The target is a MarR family transcriptional regulator from Cytophagia: MSDEEFDVMDELYFVQPFDYLIEELEMTASELKEVLRGLLKRGWIKCFYNMNDEVFEDQLDFENAFQDYYYLATKTGLLAHNGR

The starting binder is an antibody Fv: VH: QVQLVQSGAEVKKPGASVKVSCKASGYTFTNDFMNWVRQAPRQGLEWMGMIDPLYGGTRYAQKFKDRVTMTRDTSTSTVYMELSSLRSEDTAVYYCARLLYGFSKNSGDYWGQGTLVTVSS VL: DIVMTQTPLSLSVTPGQPASISCRSSESLDESDGNSLLYWYLHKPGQPPQLLIYLISFRYSGVPDRFSGSGSGTDFTLKISRVEAEDVGVYYCMQVGNMTITFGGGTKVEIK

Numbering is sequential along each chain. Antibody residues are labelled heavy or light, and unlabelled residues belong to the target. The site combines aromatic and nonpolar side chains, including Y13, F14, V15, M51 and Y70, with an acidic surface that includes D7, E11, D19, E23, E24 and E26.

Every structure and effect described here is computed rather than measured. Each mutant is compared with the template, the best design up to that point.

## Heavy R59I

Heavy R59I is predicted to destabilize the complex. The arginine, in CDR-H2, donates a hydrogen bond to N52, which an isoleucine side chain cannot do. The mutant cannot be placed reliably on the target, so this explanation is an inference.

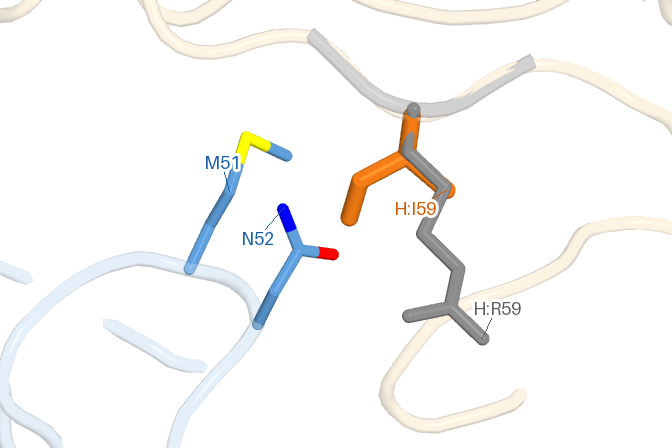
Heavy R59I is overlaid on the template pose near M51 and N52, with the old side chain gray, the new one orange and target residues blue. The close-ups each come from a single predicted structure, whose polar contacts are dashed; the text goes by what most predictions agree on, which may be fewer bonds.

## Heavy F103G

Predicted affinity falls with heavy F103G. The CDR-H3 phenylalanine rests against Y13. No dependable arrangement emerges for glycine, which removes the ring and may loosen the loop.

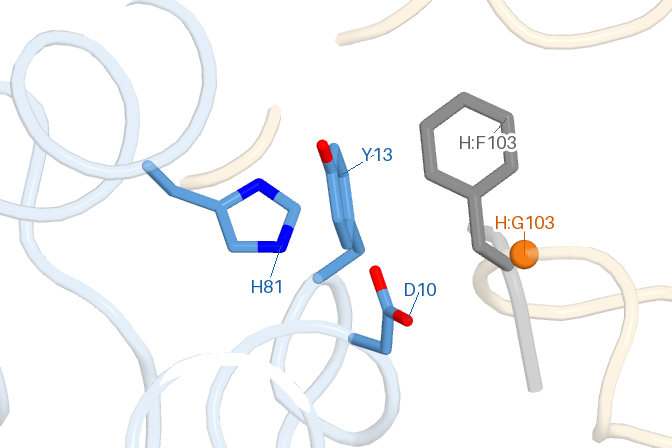
Heavy F103G is overlaid on the template pose beside D10, Y13 and H81.

## Heavy K105N

Heavy K105N lowers predicted affinity. Lysine forms a salt bridge with D7 while its backbone hydrogen-bonds to E11. The mutant's placement is uncertain, but short, neutral asparagine cannot supply that charge pair.

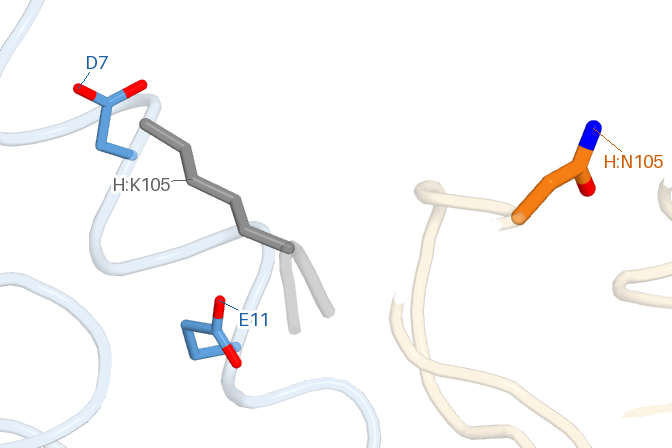
Heavy K105N is overlaid on the template pose beside D7 and E11.

## Heavy G102S

The complex is predicted to be less stable with heavy G102S. Glycine only grazes D10 and Y13, and the mutant gives no trustworthy structure, so contacts do not explain the loss. The loop may need glycine's small size or backbone freedom.

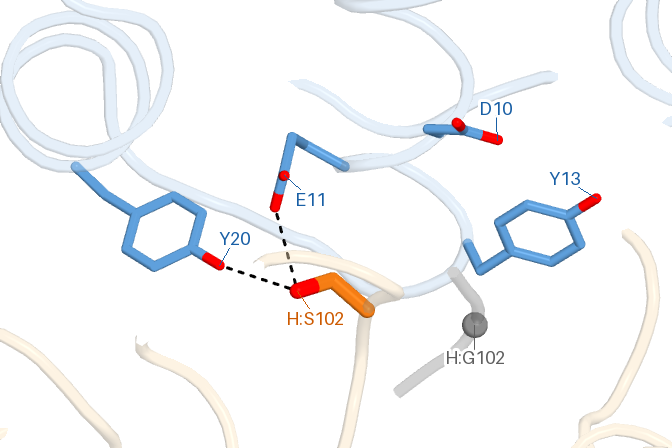
Heavy G102S is shown with D10, E11, Y13 and Y20.

## Heavy Y101V

With heavy Y101V, predicted affinity falls. Tyrosine lies against F14, and valine is probably too short to replace it, although the new contacts cannot be established.

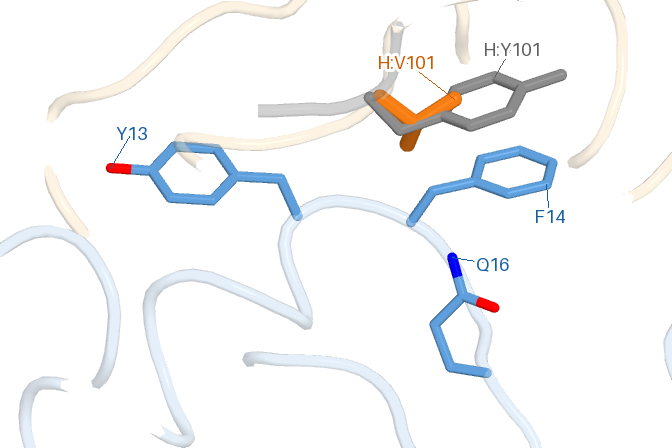
Heavy Y101V is overlaid on the template pose near Y13, F14 and Q16.

## Heavy F33Y, Y55I and S104N

Together, heavy F33Y, Y55I and S104N are predicted to destabilize the complex. In the template, heavy F33 meets F14, V15 and M51, heavy Y55 touches Y70, and heavy S104 hydrogen-bonds to E11 and Y20. The mutant has no reliable pose, and the loss cannot be assigned to one mutation.

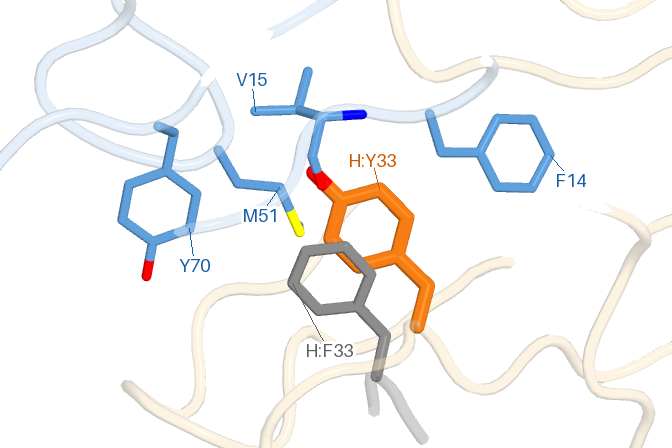
Heavy F33Y is shown with F14, V15, M51 and Y70.

## Heavy F33V

Heavy F33V reduces predicted affinity. Its binding geometry is unresolved, but valine presumably covers less of F14, V15 and M51 than the CDR-H1 phenylalanine does. The starting design remains the template.

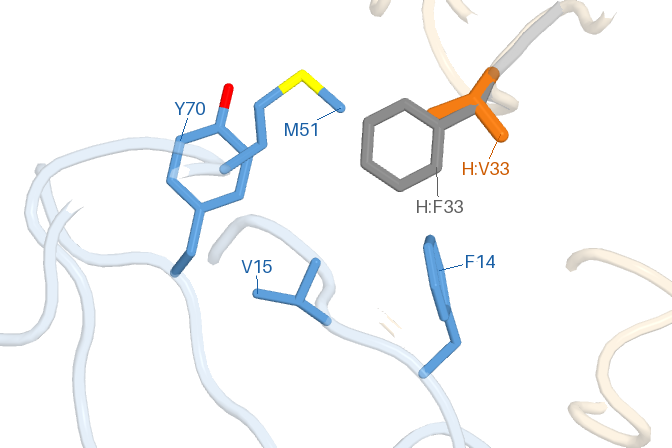
Heavy F33V is overlaid on the template pose among F14, V15, M51 and Y70.

## Heavy N106K

Predicted affinity rises sharply with heavy N106K. Asparagine hydrogen-bonds to E24 through both side chain and backbone. Lysine keeps the backbone bond and the packing, bonds to the backbone of E23, and forms a salt bridge with E26. Its length and charge appear well suited to this acidic stretch.

Elsewhere, heavy N31 trades its bond to E24 for bonds to D19 and E23, while heavy L54 leaves P17 and light M99 leaves F48. This mutant becomes the template.

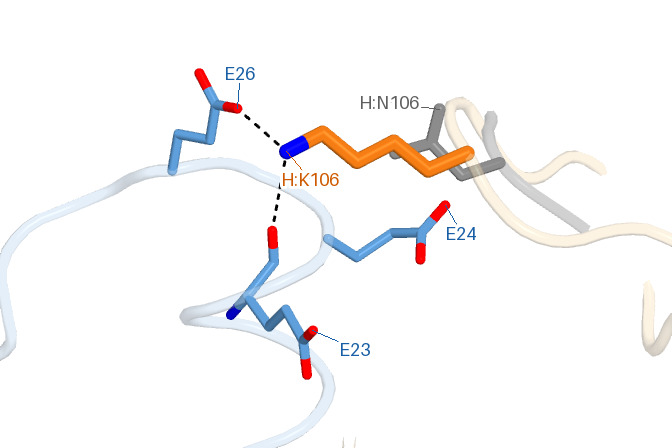
Heavy N106K is shown with E23, E24 and E26.

## Heavy D32Y

Heavy D32Y is predicted to stabilize the complex greatly. The CDR-H1 aspartate contacts only Y20, whereas tyrosine spreads across Y20, E23 and E24 and hydrogen-bonds to E24. The gain plausibly reflects both better contact and the removal of a negative charge near glutamates. Heavy T58 and R59 also gain hydrogen bonds to N52 and the M51 backbone, respectively. The mutation is carried forward.

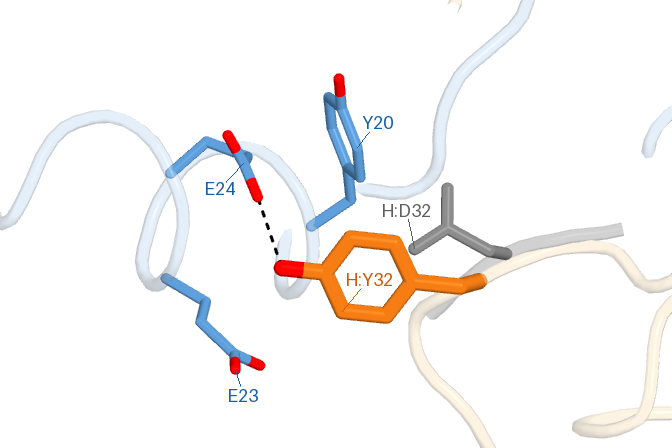
Heavy D32Y is shown with Y20, E23 and E24.

## Heavy F103P and K106R, light G97L

Combining heavy F103P and K106R with light G97L leaves predicted affinity about the same. Proline loses a backbone hydrogen bond to D10 but still lies against D10 and Y13. Arginine touches E24 and E26 without the lysine's salt bridge. Light G97 only brushes F14, and leucine finds no lasting partner. Opposing effects could be hidden here, and the template is retained.

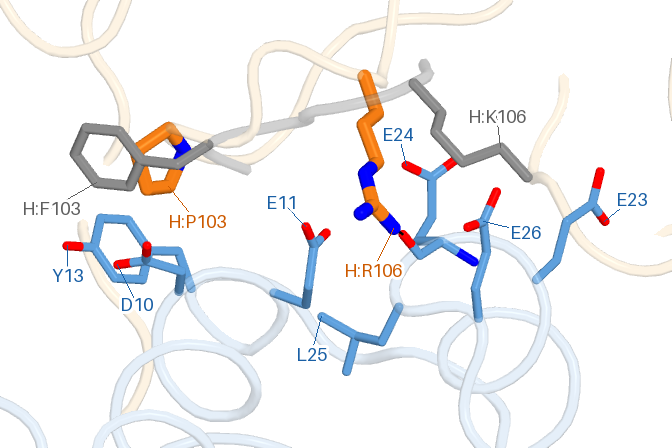
Heavy K106R and F103P are shown with D10, E11, Y13 and E23 through E26.

## Heavy D52W

Predicted affinity falls steeply with heavy D52W. Both side chains contact M51 and Y70, but only aspartate hydrogen-bonds to Y70. The recently gained bonds from heavy T58 and R59 disappear too, suggesting that the bulky indole disturbs the fit of CDR-H2. New contacts from light M99 to F14 and V15 do not compensate.

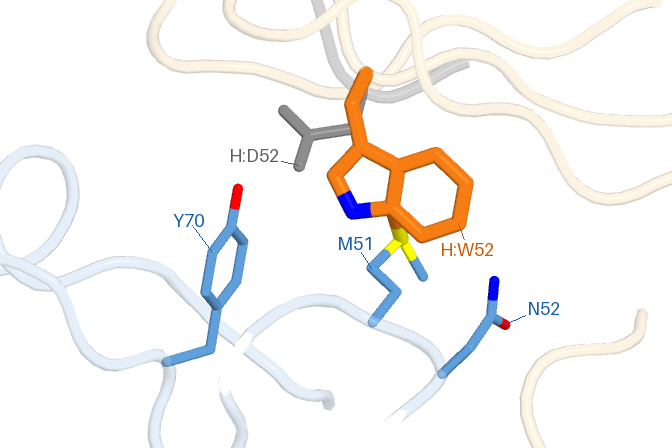
Heavy D52W is shown with M51, N52 and Y70.

## Heavy F33E

Heavy F33E is predicted to destabilize the complex. Phenylalanine now spans F14, V15, M51 and Y70, of which glutamate keeps only F14. Light D33 also loses its salt bridge to K46. Taken with the valine mutant, this suggests that the patch needs a large nonpolar side chain.

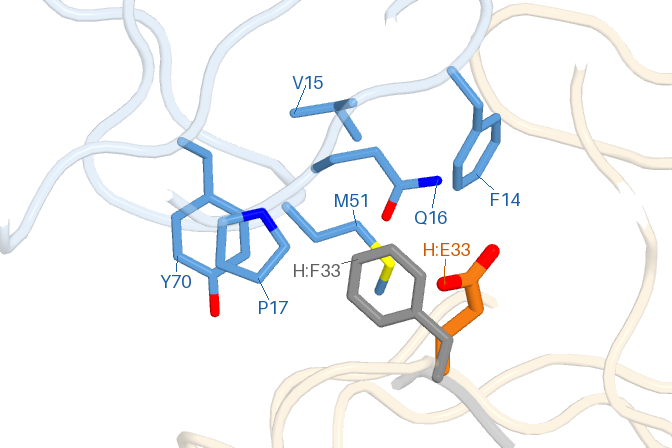
Heavy F33E is shown with F14 through P17, M51 and Y70.

## Heavy Y32K and M50I, light G34T

Predicted stability holds level with heavy Y32K, heavy M50I and light G34T. Lysine keeps the Y20 contact and forms a salt bridge with E24, so charge may substitute for tyrosine's broader packing. Isoleucine, like methionine, touches F14 and M51. Threonine loses the glycine's backbone bond to A73. None of these mutations is kept.

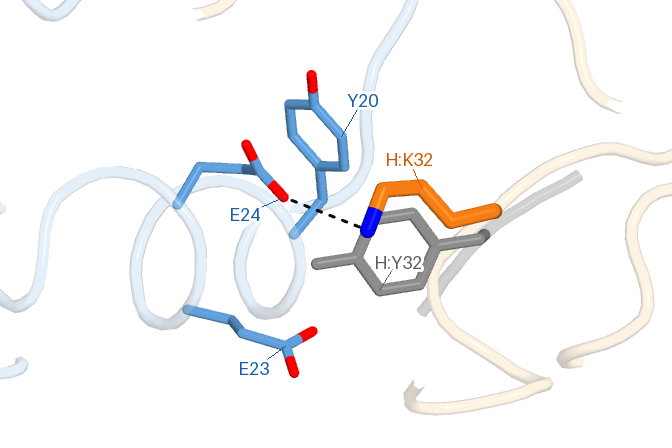
Heavy Y32K is shown with Y20, E23 and E24.

## Heavy L54K and Y55N, light G34Y

Heavy L54K, heavy Y55N and light G34Y together raise predicted affinity. Where leucine hardly reaches Y70, lysine lies along P17 and forms a salt bridge with D19. Asparagine replaces packing against Y70 with a hydrogen bond. In CDR-L1, tyrosine gives up the backbone bond to A73 and covers F48 and L72, while neighboring light D33 loses several contacts. The individual contributions are not separated, and all three mutations enter the template.

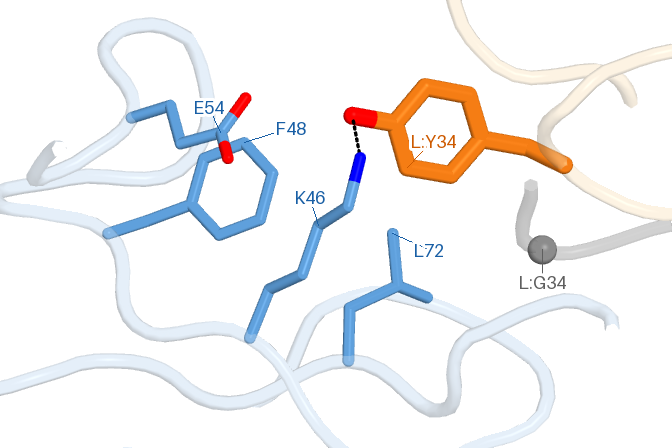
Light G34Y is shown near K46, F48, E54 and L72, with the old binder overlaid on the new pose.

## Light Y34V

Light Y34V has little effect on predicted affinity. Valine loses the contacts with F48 and L72 and makes no stable replacements. The ring therefore seems dispensable, which hints that the preceding gain owes more to the heavy chain pair. The template keeps tyrosine.

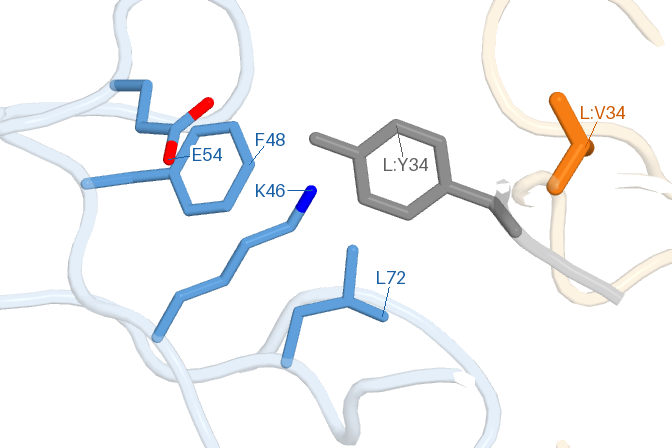
Light Y34V is shown with K46, F48, E54 and L72.

## Heavy F103Y

Heavy F103Y is predicted to be roughly neutral. Either ring rests on D10 and Y13, and the backbone bond to D10 persists. The added hydroxyl finds no evident partner, and phenylalanine stays.

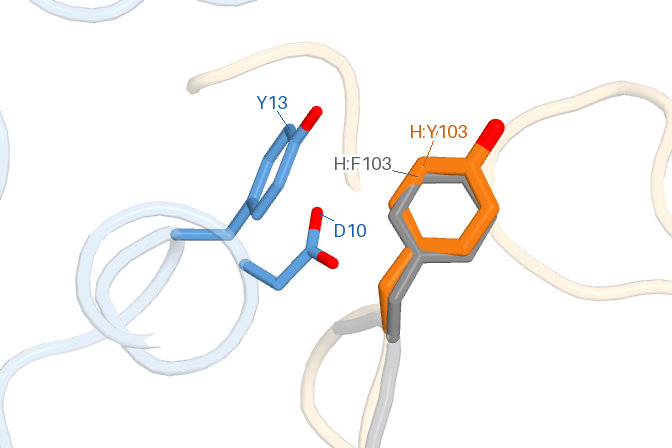
Heavy F103Y is shown with D10 and Y13.

## Heavy S107K

Predicted affinity is essentially unchanged by heavy S107K. Serine bonds to E24 through its backbone, whereas lysine makes no persistent contact. Positive charge near an acidic surface apparently adds little without a specific partner. The mutation is not kept.

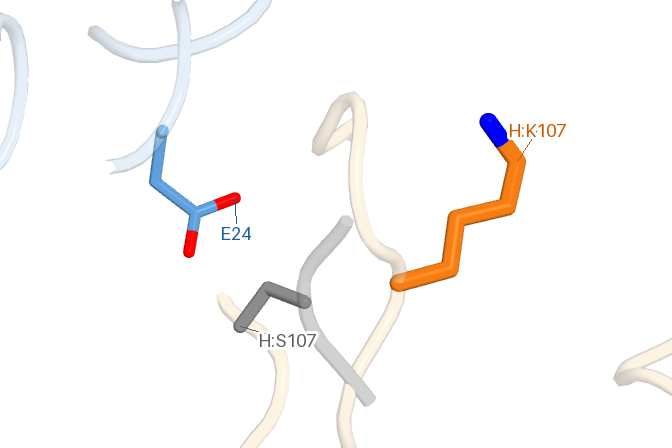
Heavy S107K is shown with E24.

## The resulting design

The best design carries heavy D32Y, L54K, Y55N and N106K with light G34Y, and its predicted affinity is far above that of the start: VH: QVQLVQSGAEVKKPGASVKVSCKASGYTFTNYFMNWVRQAPRQGLEWMGMIDPKNGGTRYAQKFKDRVTMTRDTSTSTVYMELSSLRSEDTAVYYCARLLYGFSKKSGDYWGQGTLVTVSS VL: DIVMTQTPLSLSVTPGQPASISCRSSESLDESDYNSLLYWYLHKPGQPPQLLIYLISFRYSGVPDRFSGSGSGTDFTLKISRVEAEDVGVYYCMQVGNMTITFGGGTKVEIK

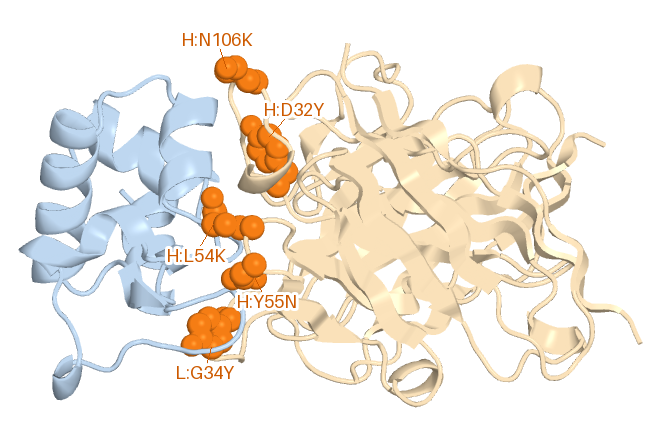
The final complex has the target in pale blue, the binder in pale orange and the side chains that differ from the start as orange spheres.

The predictions favor a nonpolar center flanked by well-placed charges and hydrogen bonds. At the center, they favor the rings of heavy F33 and Y101 against F14, and a side chain at heavy 103 that can lie against Y13. Along the acidic surface, they favor lysines at heavy 105 and 106, paired with D7 and E26, and tyrosine, or possibly lysine, at heavy 32. In CDR-H2, they favor heavy D52 and R59 as hydrogen-bond partners for Y70 and N52, with heavy K54 and N55 supported only as part of a combination. Light 34 and heavy 107 appear more tolerant.

The choices to avoid are acidic residues at heavy 32 or 33, small replacements for the rings at heavy 33 or 101, glycine at heavy 103, and added bulk at heavy 52 or 102.